Reading a Binder Interface on a Phosphoglucomutase Domain

A lysine that shares its patch with two phenylalanines gives this site its character: one positive charge beside flat, greasy rings. The target is phosphoglucomutase from Eubacteriales, shown here as a sequence that may be one domain of it. The binder is a small protein of 73 residues.

Target: MFVEKLNKKPSGVYIIEEEKDIVNGIWEGFLDHDNVNHQSISIYTEPKFTGEKVDNYFISTPSETPWKTHLKVFSKSEKIYIVYETTGDQVEAEDINSINQRFDDYRENGVIDGGYFIRDGDM
Starting binder: SNPLPVEFFEIVLDADPENGLTRREVVHLAKVFGRDNIKDKKLGKRLEKKVEESDDPVETLKEIVKEYKKENQ

Predicted starting complex, target first:
């Protein structure tokens, strides 16, 4: 699964909505993006702040990767929509290594496995 | 809020251990069960405490939900 990284904003925030599937009453996982404002997290059973508000969830942050946000959400609905604010993603060593691998692939094989372009915020 | 009915608790608890519920999460579920389904608030608190003090919180809460459903069908 590919999720495009968000560049850090010089000011302001991104507003992100993620659709998640509830399985056996629970969705558990990491949010797609980093540096989430935990106080901004809002969860609903329908898109765009509609349906029922879901308030039964746990937030946690791994000590080794404090920029990540993990949720465990309890809901009777089949789907939930998690809305939050983020200032943008953390660059990780894996991101740099992926760039180097694409560059090395090009140099050795004469093939680019995909172009990388800088994108303005999530829209 | 999003009230959670008895059927929700059956689904969540019957899916354990696959759901990986921690003690803290099960105690929270016990609190929510009492809040949303038990009118006698003293009883709800007593049941929450029973789950919190249990050696096997998941099984204890399963039994509570099962007995409640049997008595309230």

The lysine is target Lys72, and the rings are target Phe58 and Phe74. Around them lie two target loops, Val23 to Gly25 and Lys53 to Asn56, and the edge formed by Ser75 and Lys76. The binder meets this surface with its first loop, helix 1, the loop after it, and helix 2. Every structure and every outcome below is computed, scored on a modelled interface, and none has been tested by experiment. Each candidate is compared with the running best, which changes only when a candidate is predicted to beat it.

1. Say whether Ile11 to Tyr together with Arg24 to Trp helps or hurts the binder's predicted binding to the target.
Prediction: hurts, by a large margin; the running best stays the starting design. In helix 1, Ile11 packs on target Asn24; in helix 2, Arg24 packs on target Phe58. With both substitutions the model finds no placement it trusts, so no new contacts can be read. Two much larger side chains may crowd the interface, but the pair can't be separated.

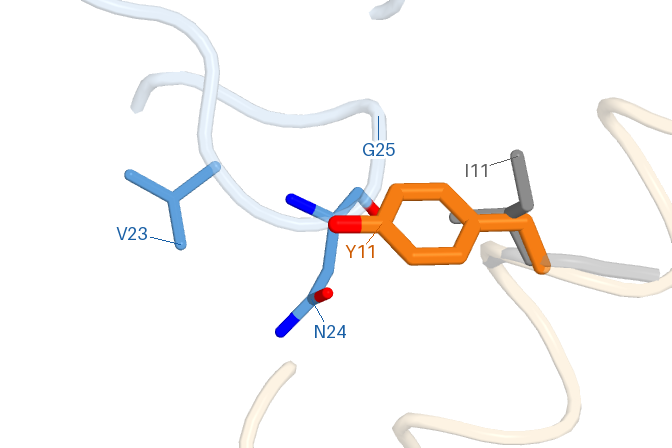
Ile11 to Tyr, laid onto the earlier design's pose, with the old side chain gray, the new one orange and target Val23, Asn24 and Gly25 blue. In every panel, a dashed line is a polar contact in that particular model; some don't hold up in repeat predictions, and the text doesn't count them.

2. What happens to predicted affinity when Asn19 to Asp is introduced into the loop after helix 1?
Prediction: affinity holds about steady, and the substitution is not carried forward. Asn19 hydrogen-bonds through its side chain to the backbone of target Asn24, packs on target Ile26, and uses its own backbone to bond target Lys72. Asp19 keeps no lasting contact. Binder Leu4 and Val12 gain packing on target Lys76 and Phe74, while Pro5 loses its packing on Lys76. Those gains may offset the losses.

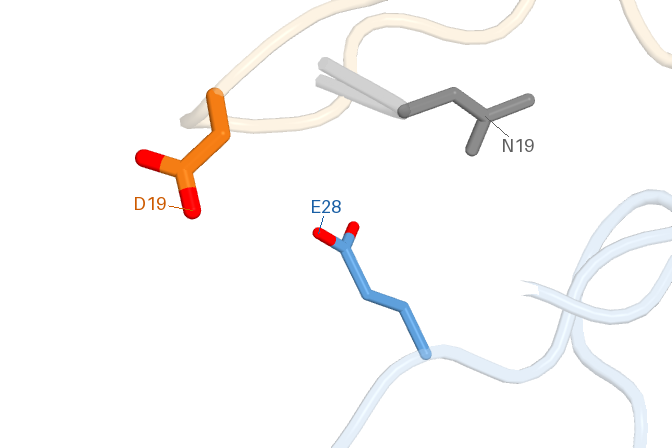
Asn19 to Asp, with the old binder laid onto the new pose, near target Glu28.

3. For the Glu25 to Tyr variant, indicate the direction of any change in predicted binding.
Prediction: sharply downward; the running best is unchanged. Glu25, in helix 2, packs on target Phe58 and Lys72 and forms a salt bridge with Lys72. The variant yields no reliable pose. Tyrosine can offer a ring but not a negative charge, so the likely cost is Lys72's charged partner. This substitution stands alone, so the predicted loss belongs to it.

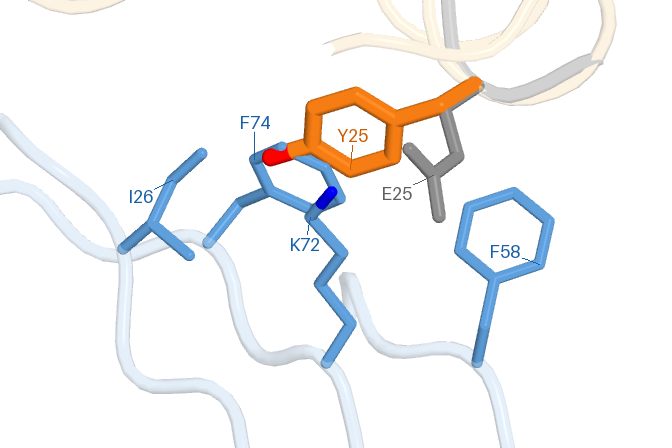
Glu25 to Tyr, laid onto the earlier design's pose, beside target Ile26, Phe58, Lys72 and Phe74.

4. Asn2 to Val with Phe8 to Gln: good idea or bad idea for predicted binding?
Prediction: bad idea; binding drops heavily and neither substitution is kept. Asn2, in the first loop, hydrogen-bonds to target Glu52. Phe8, in helix 1, packs on target Gly25, Phe74, Ser75 and Lys76. The model can't place the variant with confidence. Valine's side chain can't hydrogen-bond and glutamine has no ring, so either change could plausibly contribute.

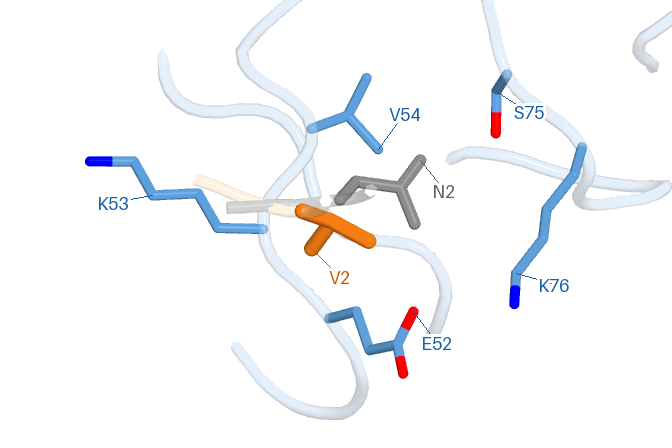
Asn2 to Val, near target Glu52, Lys53, Val54, Ser75 and Lys76.

5. Does the variant with Phe8 to Met and Ala15 to Asp lose predicted affinity?
Prediction: yes, a great deal, and the running best stands. Phe8 covers target Gly25, Phe74, Ser75 and Lys76, while Ala15, also in helix 1, packs on target Asn24. No trustworthy pose emerges. Methionine is greasy but not aromatic, and aspartate brings charge to a small, nonpolar position; the result doesn't say which matters more.

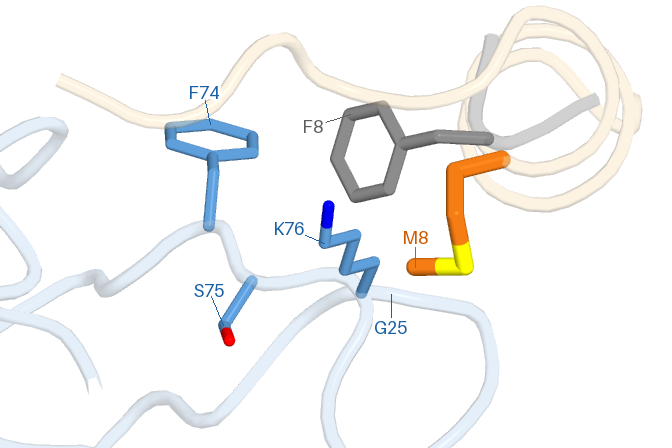
Phe8 to Met, laid onto the earlier design's pose, with target Gly25, Phe74, Ser75 and Lys76.

6. After Asn2 to Tyr and Ala15 to Tyr, how well is this binder expected to bind?
Prediction: about as well as before, so the running best is retained. Tyr2 trades the hydrogen bond to target Glu52 for packing on Glu52 and Lys76. Tyr15 still packs on target Asn24 and adds Val23. Elsewhere, Leu4 gains Lys76 and Val12 gains Phe74, while Pro5 loses Lys76 and Asn19 loses Ile26. The extra ring contacts may simply be balanced by what is given up.

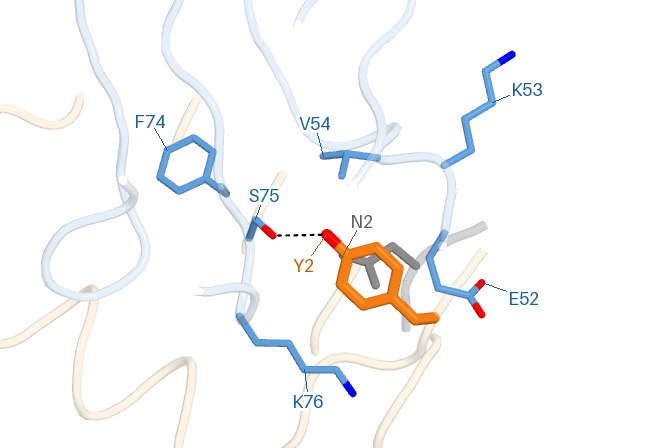
Asn2 to Tyr, near target Glu52, Lys53, Val54, Phe74, Ser75 and Lys76.

7. Say whether Ser1 to Tyr with His28 to Asn helps or hurts predicted binding.
Prediction: hurts, plainly though not drastically; neither change is adopted. Ser1, at the start of the binder, only grazes target Lys53 and Asp55. His28, in helix 2, hydrogen-bonds to target Asn56 and packs on target Phe58. The new pose is too uncertain to read. Asparagine is polar but has no ring to set against Phe58, a possible cause that Ser1 to Tyr leaves unproven.

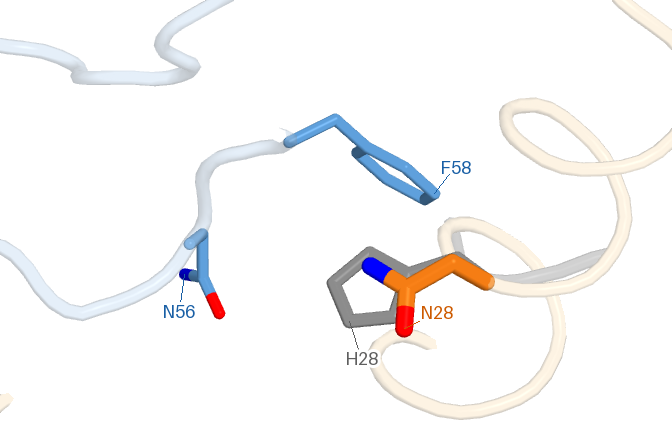
His28 to Asn, beside target Asn56 and Phe58.

8. What happens to predicted affinity when Pro3 to Tyr is introduced into the first loop?
Prediction: affinity rises, and Tyr3 joins the running best. Pro3 bonds target Lys76 through its backbone, and Tyr3 does the same. The new side chain shows no added contact, and neighbouring Pro5 even loses its packing on Lys76. The contacts don't explain the gain.

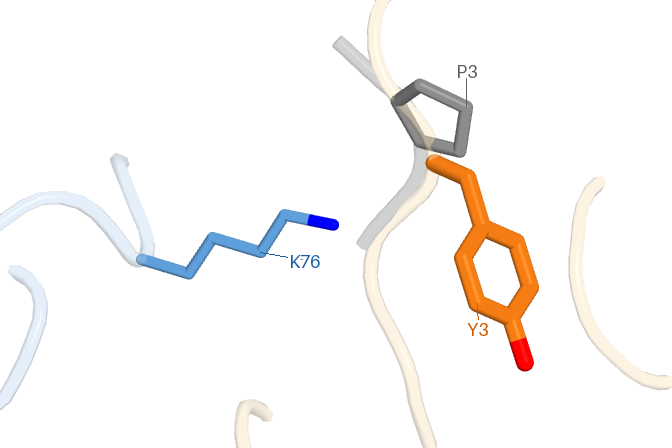
Pro3 to Tyr, beside target Lys76.

9. For the variant with Ala15 to Asp and Leu29 to Trp, indicate the direction of any change in predicted binding.
Prediction: steeply downward; the running best keeps Ala15 and Leu29. Ala15 packs on target Asn24, and Leu29, in helix 2, packs on target Phe74. The variant has no dependable pose. Tryptophan is much bulkier than leucine and may not fit, but aspartate arrives alongside it, so the blame can't be divided.

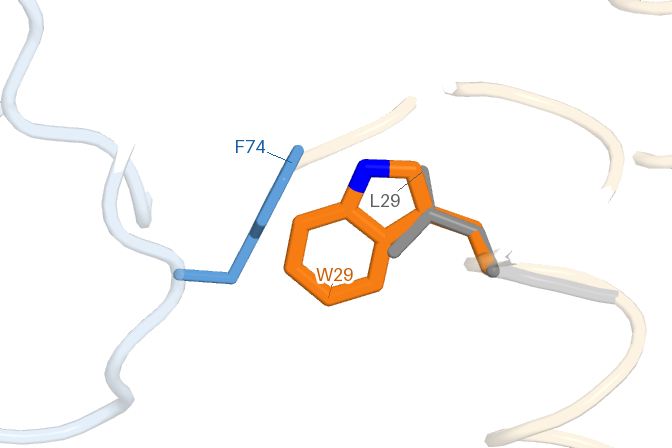
Leu29 to Trp, laid onto the earlier design's pose, beside target Phe74.

10. Asp36 to Glu: good idea or bad idea for predicted binding?
Prediction: neither, really; binding holds about steady and Asp36 stays. This helix 2 residue has no lasting target contact before or after. Asn2 gains hydrogen bonds to target Glu52, Lys53 and Ser75, yet the outcome barely moves. The substitution keeps the same negative charge away from the interface, which fits a small effect.

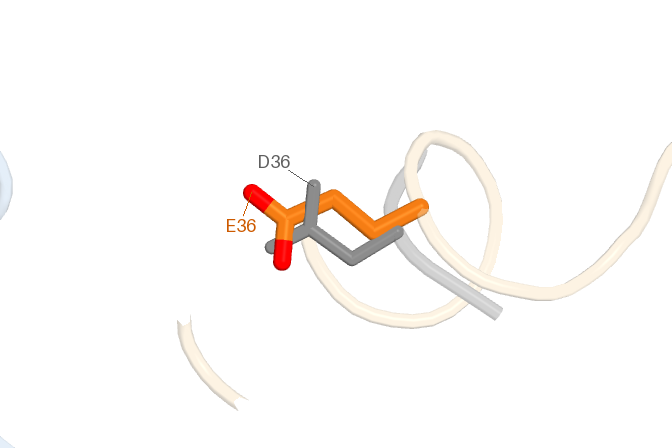
Asp36 to Glu, with no target residue close enough to be drawn.

11. Does the variant with Phe8 to Leu and Glu25 to Val lose predicted affinity?
Prediction: yes, severely, and the running best is untouched. Phe8 packs on target Gly25, Phe74, Ser75 and Lys76. Glu25 packs on target Phe58, Lys72 and Phe74 and forms the salt bridge with Lys72. No pose can be trusted for the variant. It gives up a ring and a negative charge at once, and either loss could weigh heavily.

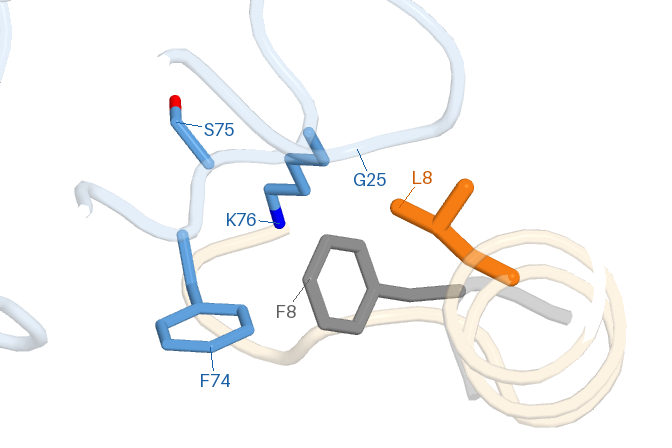
Phe8 to Leu, laid onto the earlier design's pose, with target Gly25, Phe74, Ser75 and Lys76.

12. After Ile11 to Thr and His28 to Tyr, how well is this binder expected to bind?
Prediction: better than before, and both substitutions enter the running best. Thr11 still packs on target Asn24. Tyr28 keeps the hydrogen bond to target Asn56 and the packing on Phe58, and adds packing on Asn56 and Phe74. A larger ring that can also hydrogen-bond suits this mixed patch, though the gain belongs to the pair.

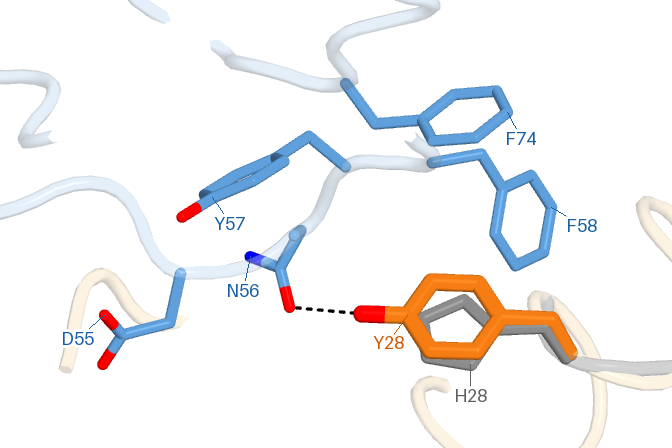
His28 to Tyr, near target Asp55, Asn56, Tyr57, Phe58 and Phe74.

13. Say whether Leu4 to Phe with Val32 to Leu helps or hurts predicted binding.
Prediction: helps, and both are carried forward. Leu4, in the first loop, makes only slight contact with target Asn56 and Lys76. Phe4 packs on Asn56, Phe74, Ser75 and Lys76. In helix 2, residue 32 merely grazes Asn56 with either side chain. The broader contact of Phe4 is the likelier source of the gain, but the two are not tested apart.

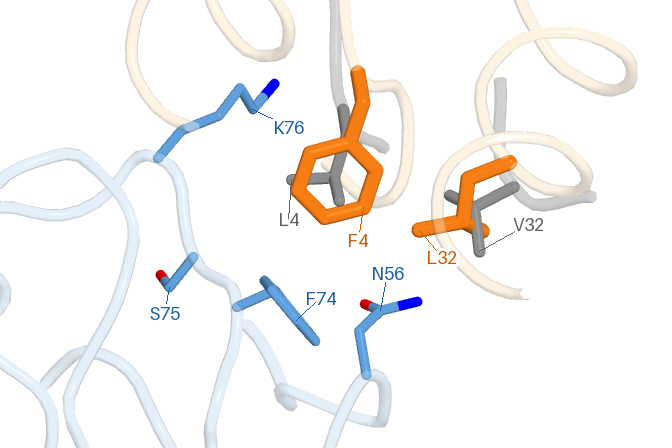
Leu4 to Phe and Val32 to Leu, near target Asn56, Phe74, Ser75 and Lys76.

14. What happens to predicted affinity when Phe8 to Trp and Leu43 to Glu are introduced?
Prediction: affinity rises, and the running best takes up both. Trp8 keeps all of Phe8's packing, on target Gly25, Phe74, Ser75 and Lys76, and adds a side-chain hydrogen bond to the backbone of Ser75. Residue 43, in helix 3, has no steady target contact either way. Tryptophan's ring and polar N-H plausibly account for the gain, with Glu43's share unknown.

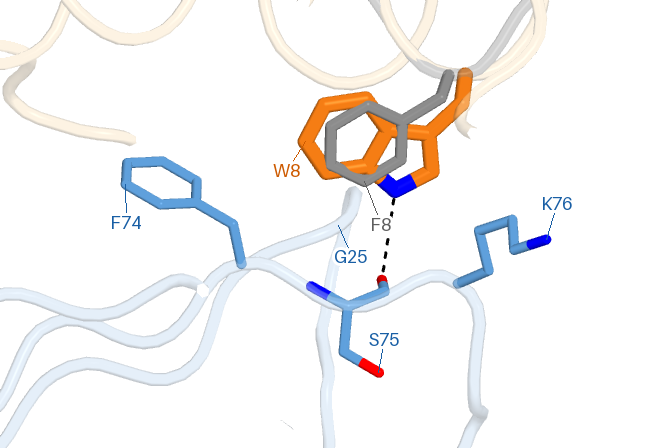
Phe8 to Trp, with target Gly25, Phe74, Ser75 and Lys76.

15. For the variant with Glu25 to Tyr and Tyr28 to Ile, indicate the direction of any change in predicted binding.
Prediction: far downward; the running best holds. Glu25 pairs with target Lys72 and packs on it and Phe58. Tyr28 hydrogen-bonds to target Asn56 and packs on Asn56, Phe58 and Phe74. The model offers no credible pose. Losing Glu25's charge probably matters, since Glu25 to Tyr also fails alone in prediction; isoleucine's contribution remains open.

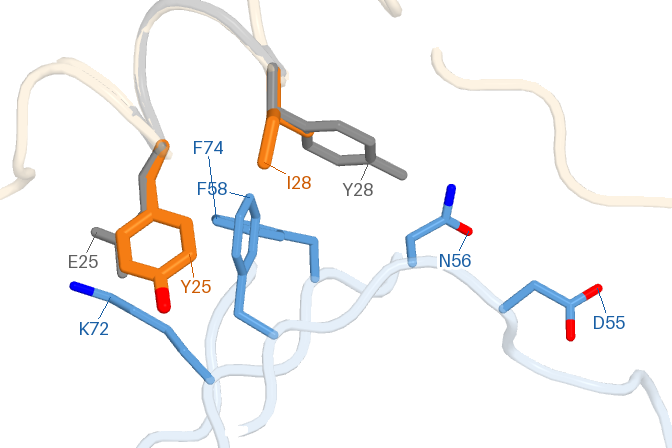
Glu25 to Tyr and Tyr28 to Ile, laid onto the earlier design's pose, near target Asp55, Asn56, Phe58, Lys72 and Phe74.

16. Trp8 to Tyr with Arg24 to Thr: good idea or bad idea for predicted binding?
Prediction: neither; binding stays about level, and Trp8 and Arg24 remain. Tyr8 hydrogen-bonds to the backbones of target Gly25 and Ser75 and packs on Gly25, Ser75 and Lys76, but loses Phe74. Thr24 still packs on target Phe58. Glu25 gains Phe74, while Phe4 loses Lys76 and Leu21 loses Phe74. Tyrosine, another ring with a polar group, seems a workable stand-in.

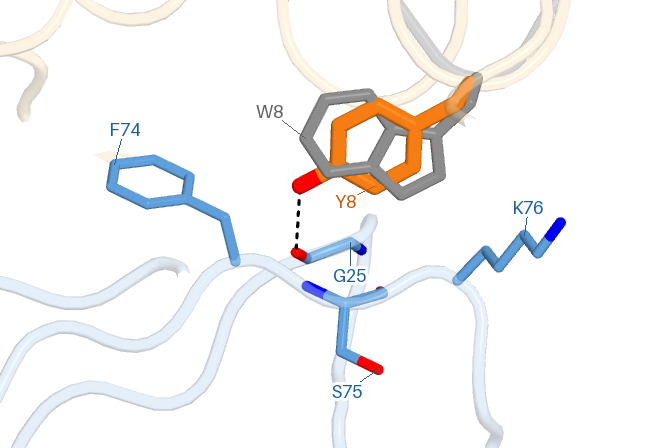
Trp8 to Tyr, with target Gly25, Phe74, Ser75 and Lys76.

17. Does the Arg24 to Glu variant lose predicted affinity?
Prediction: no, affinity is roughly preserved, though without a gain to carry forward. Arg24 packs on target Phe58, and so does Glu24. Reversing the charge changes little, which suggests that the arginine's positive charge is not essential here.

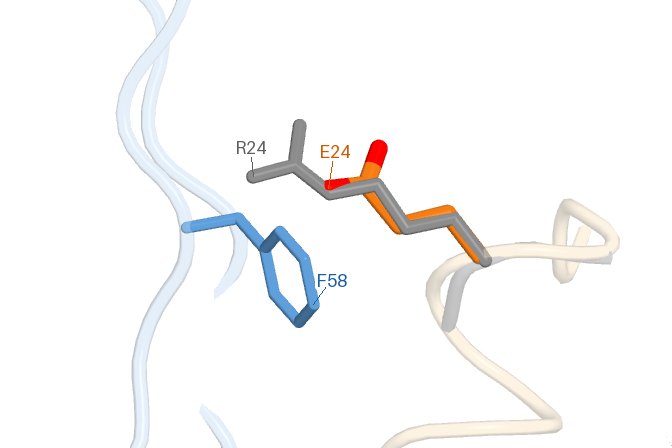
Arg24 to Glu, beside target Phe58.

18. After Val12 to Glu and Arg24 to Tyr, how well is this binder expected to bind?
Prediction: much less well than before; the running best is unchanged. Val12, in helix 1, packs on target Gly25 and Ile26, and Arg24 packs on target Phe58. The variant's pose is not reliable. Putting a charge where valine meets Ile26 is a plausible fault, but Tyr24 may share in it.

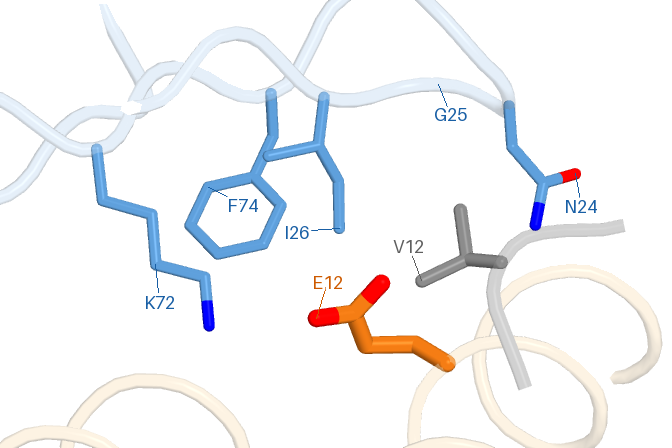
Val12 to Glu, near target Asn24, Gly25, Ile26, Lys72 and Phe74.

19. Say whether Trp8 to Asn helps or hurts predicted binding.
Prediction: hurts, very strongly, and Trp8 stays. Trp8 packs on target Gly25, Phe74, Ser75 and Lys76 and hydrogen-bonds to the backbone of Ser75. With Asn8 no confident placement remains. Asparagine is polar but small and ringless, so the lost aromatic surface is the likely reason, and here no second substitution clouds the reading.

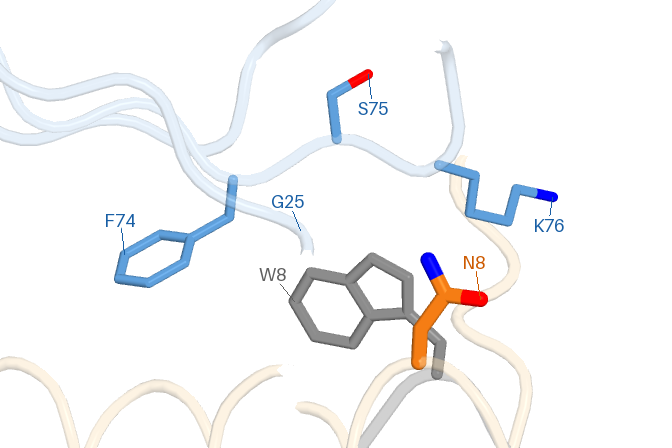
Trp8 to Asn, laid onto the earlier design's pose, with target Gly25, Phe74, Ser75 and Lys76.

The overall best is therefore the candidate that brings in Trp8 and Glu43, on top of Tyr3, Phe4, Thr11, Tyr28 and Leu32. It is predicted to bind far better than the starting design, with a confidently modelled interface.

Final binder: SNYFPVEWFETVLDADPENGLTRREVVYLAKLFGRDNIKDKKEGKRLEKKVEESDDPVETLKEIVKEYKKENQ

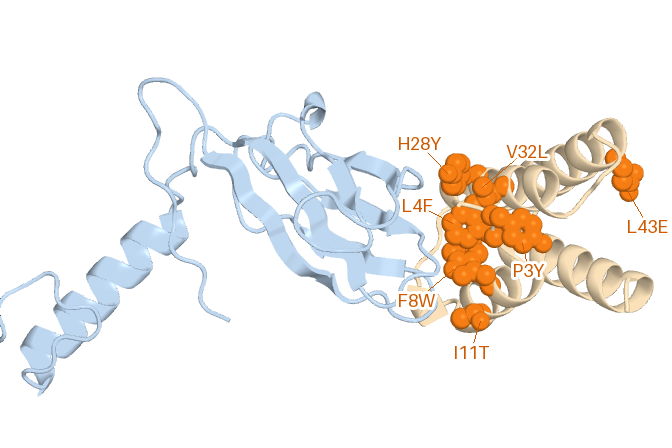
The whole final complex, with the target pale blue, the binder pale orange and the side chains that differ from the start shown as orange spheres.

What does this target want from a binder? The predictions favor an aromatic side chain at position 8, against target Phe74, Ser75 and Lys76. Tryptophan and tyrosine both serve there, and asparagine alone is enough to spoil the modelled binding. Glutamine, methionine and leucine also fare badly, though always with a partner change. Position 25 calls for glutamate facing target Lys72: tyrosine fails there even by itself.

Position 28 appears to suit tyrosine, which reaches target Asn56, Phe58 and Phe74, and position 4 appears to suit phenylalanine; both gains come with a second substitution. Tyrosine at position 3 helps alone, for reasons the contacts don't show. Position 24 is more forgiving, since arginine and glutamate perform alike against target Phe58, but the variants with tryptophan or tyrosine there do poorly in company.

The things to avoid are losing the ring at position 8 or the negative charge at position 25. More tentatively, avoid placing a charge at position 12 or aspartate at position 15. Finally, a contact list is only a guide: Asn19 to Asp loses several contacts at its own position with little predicted effect.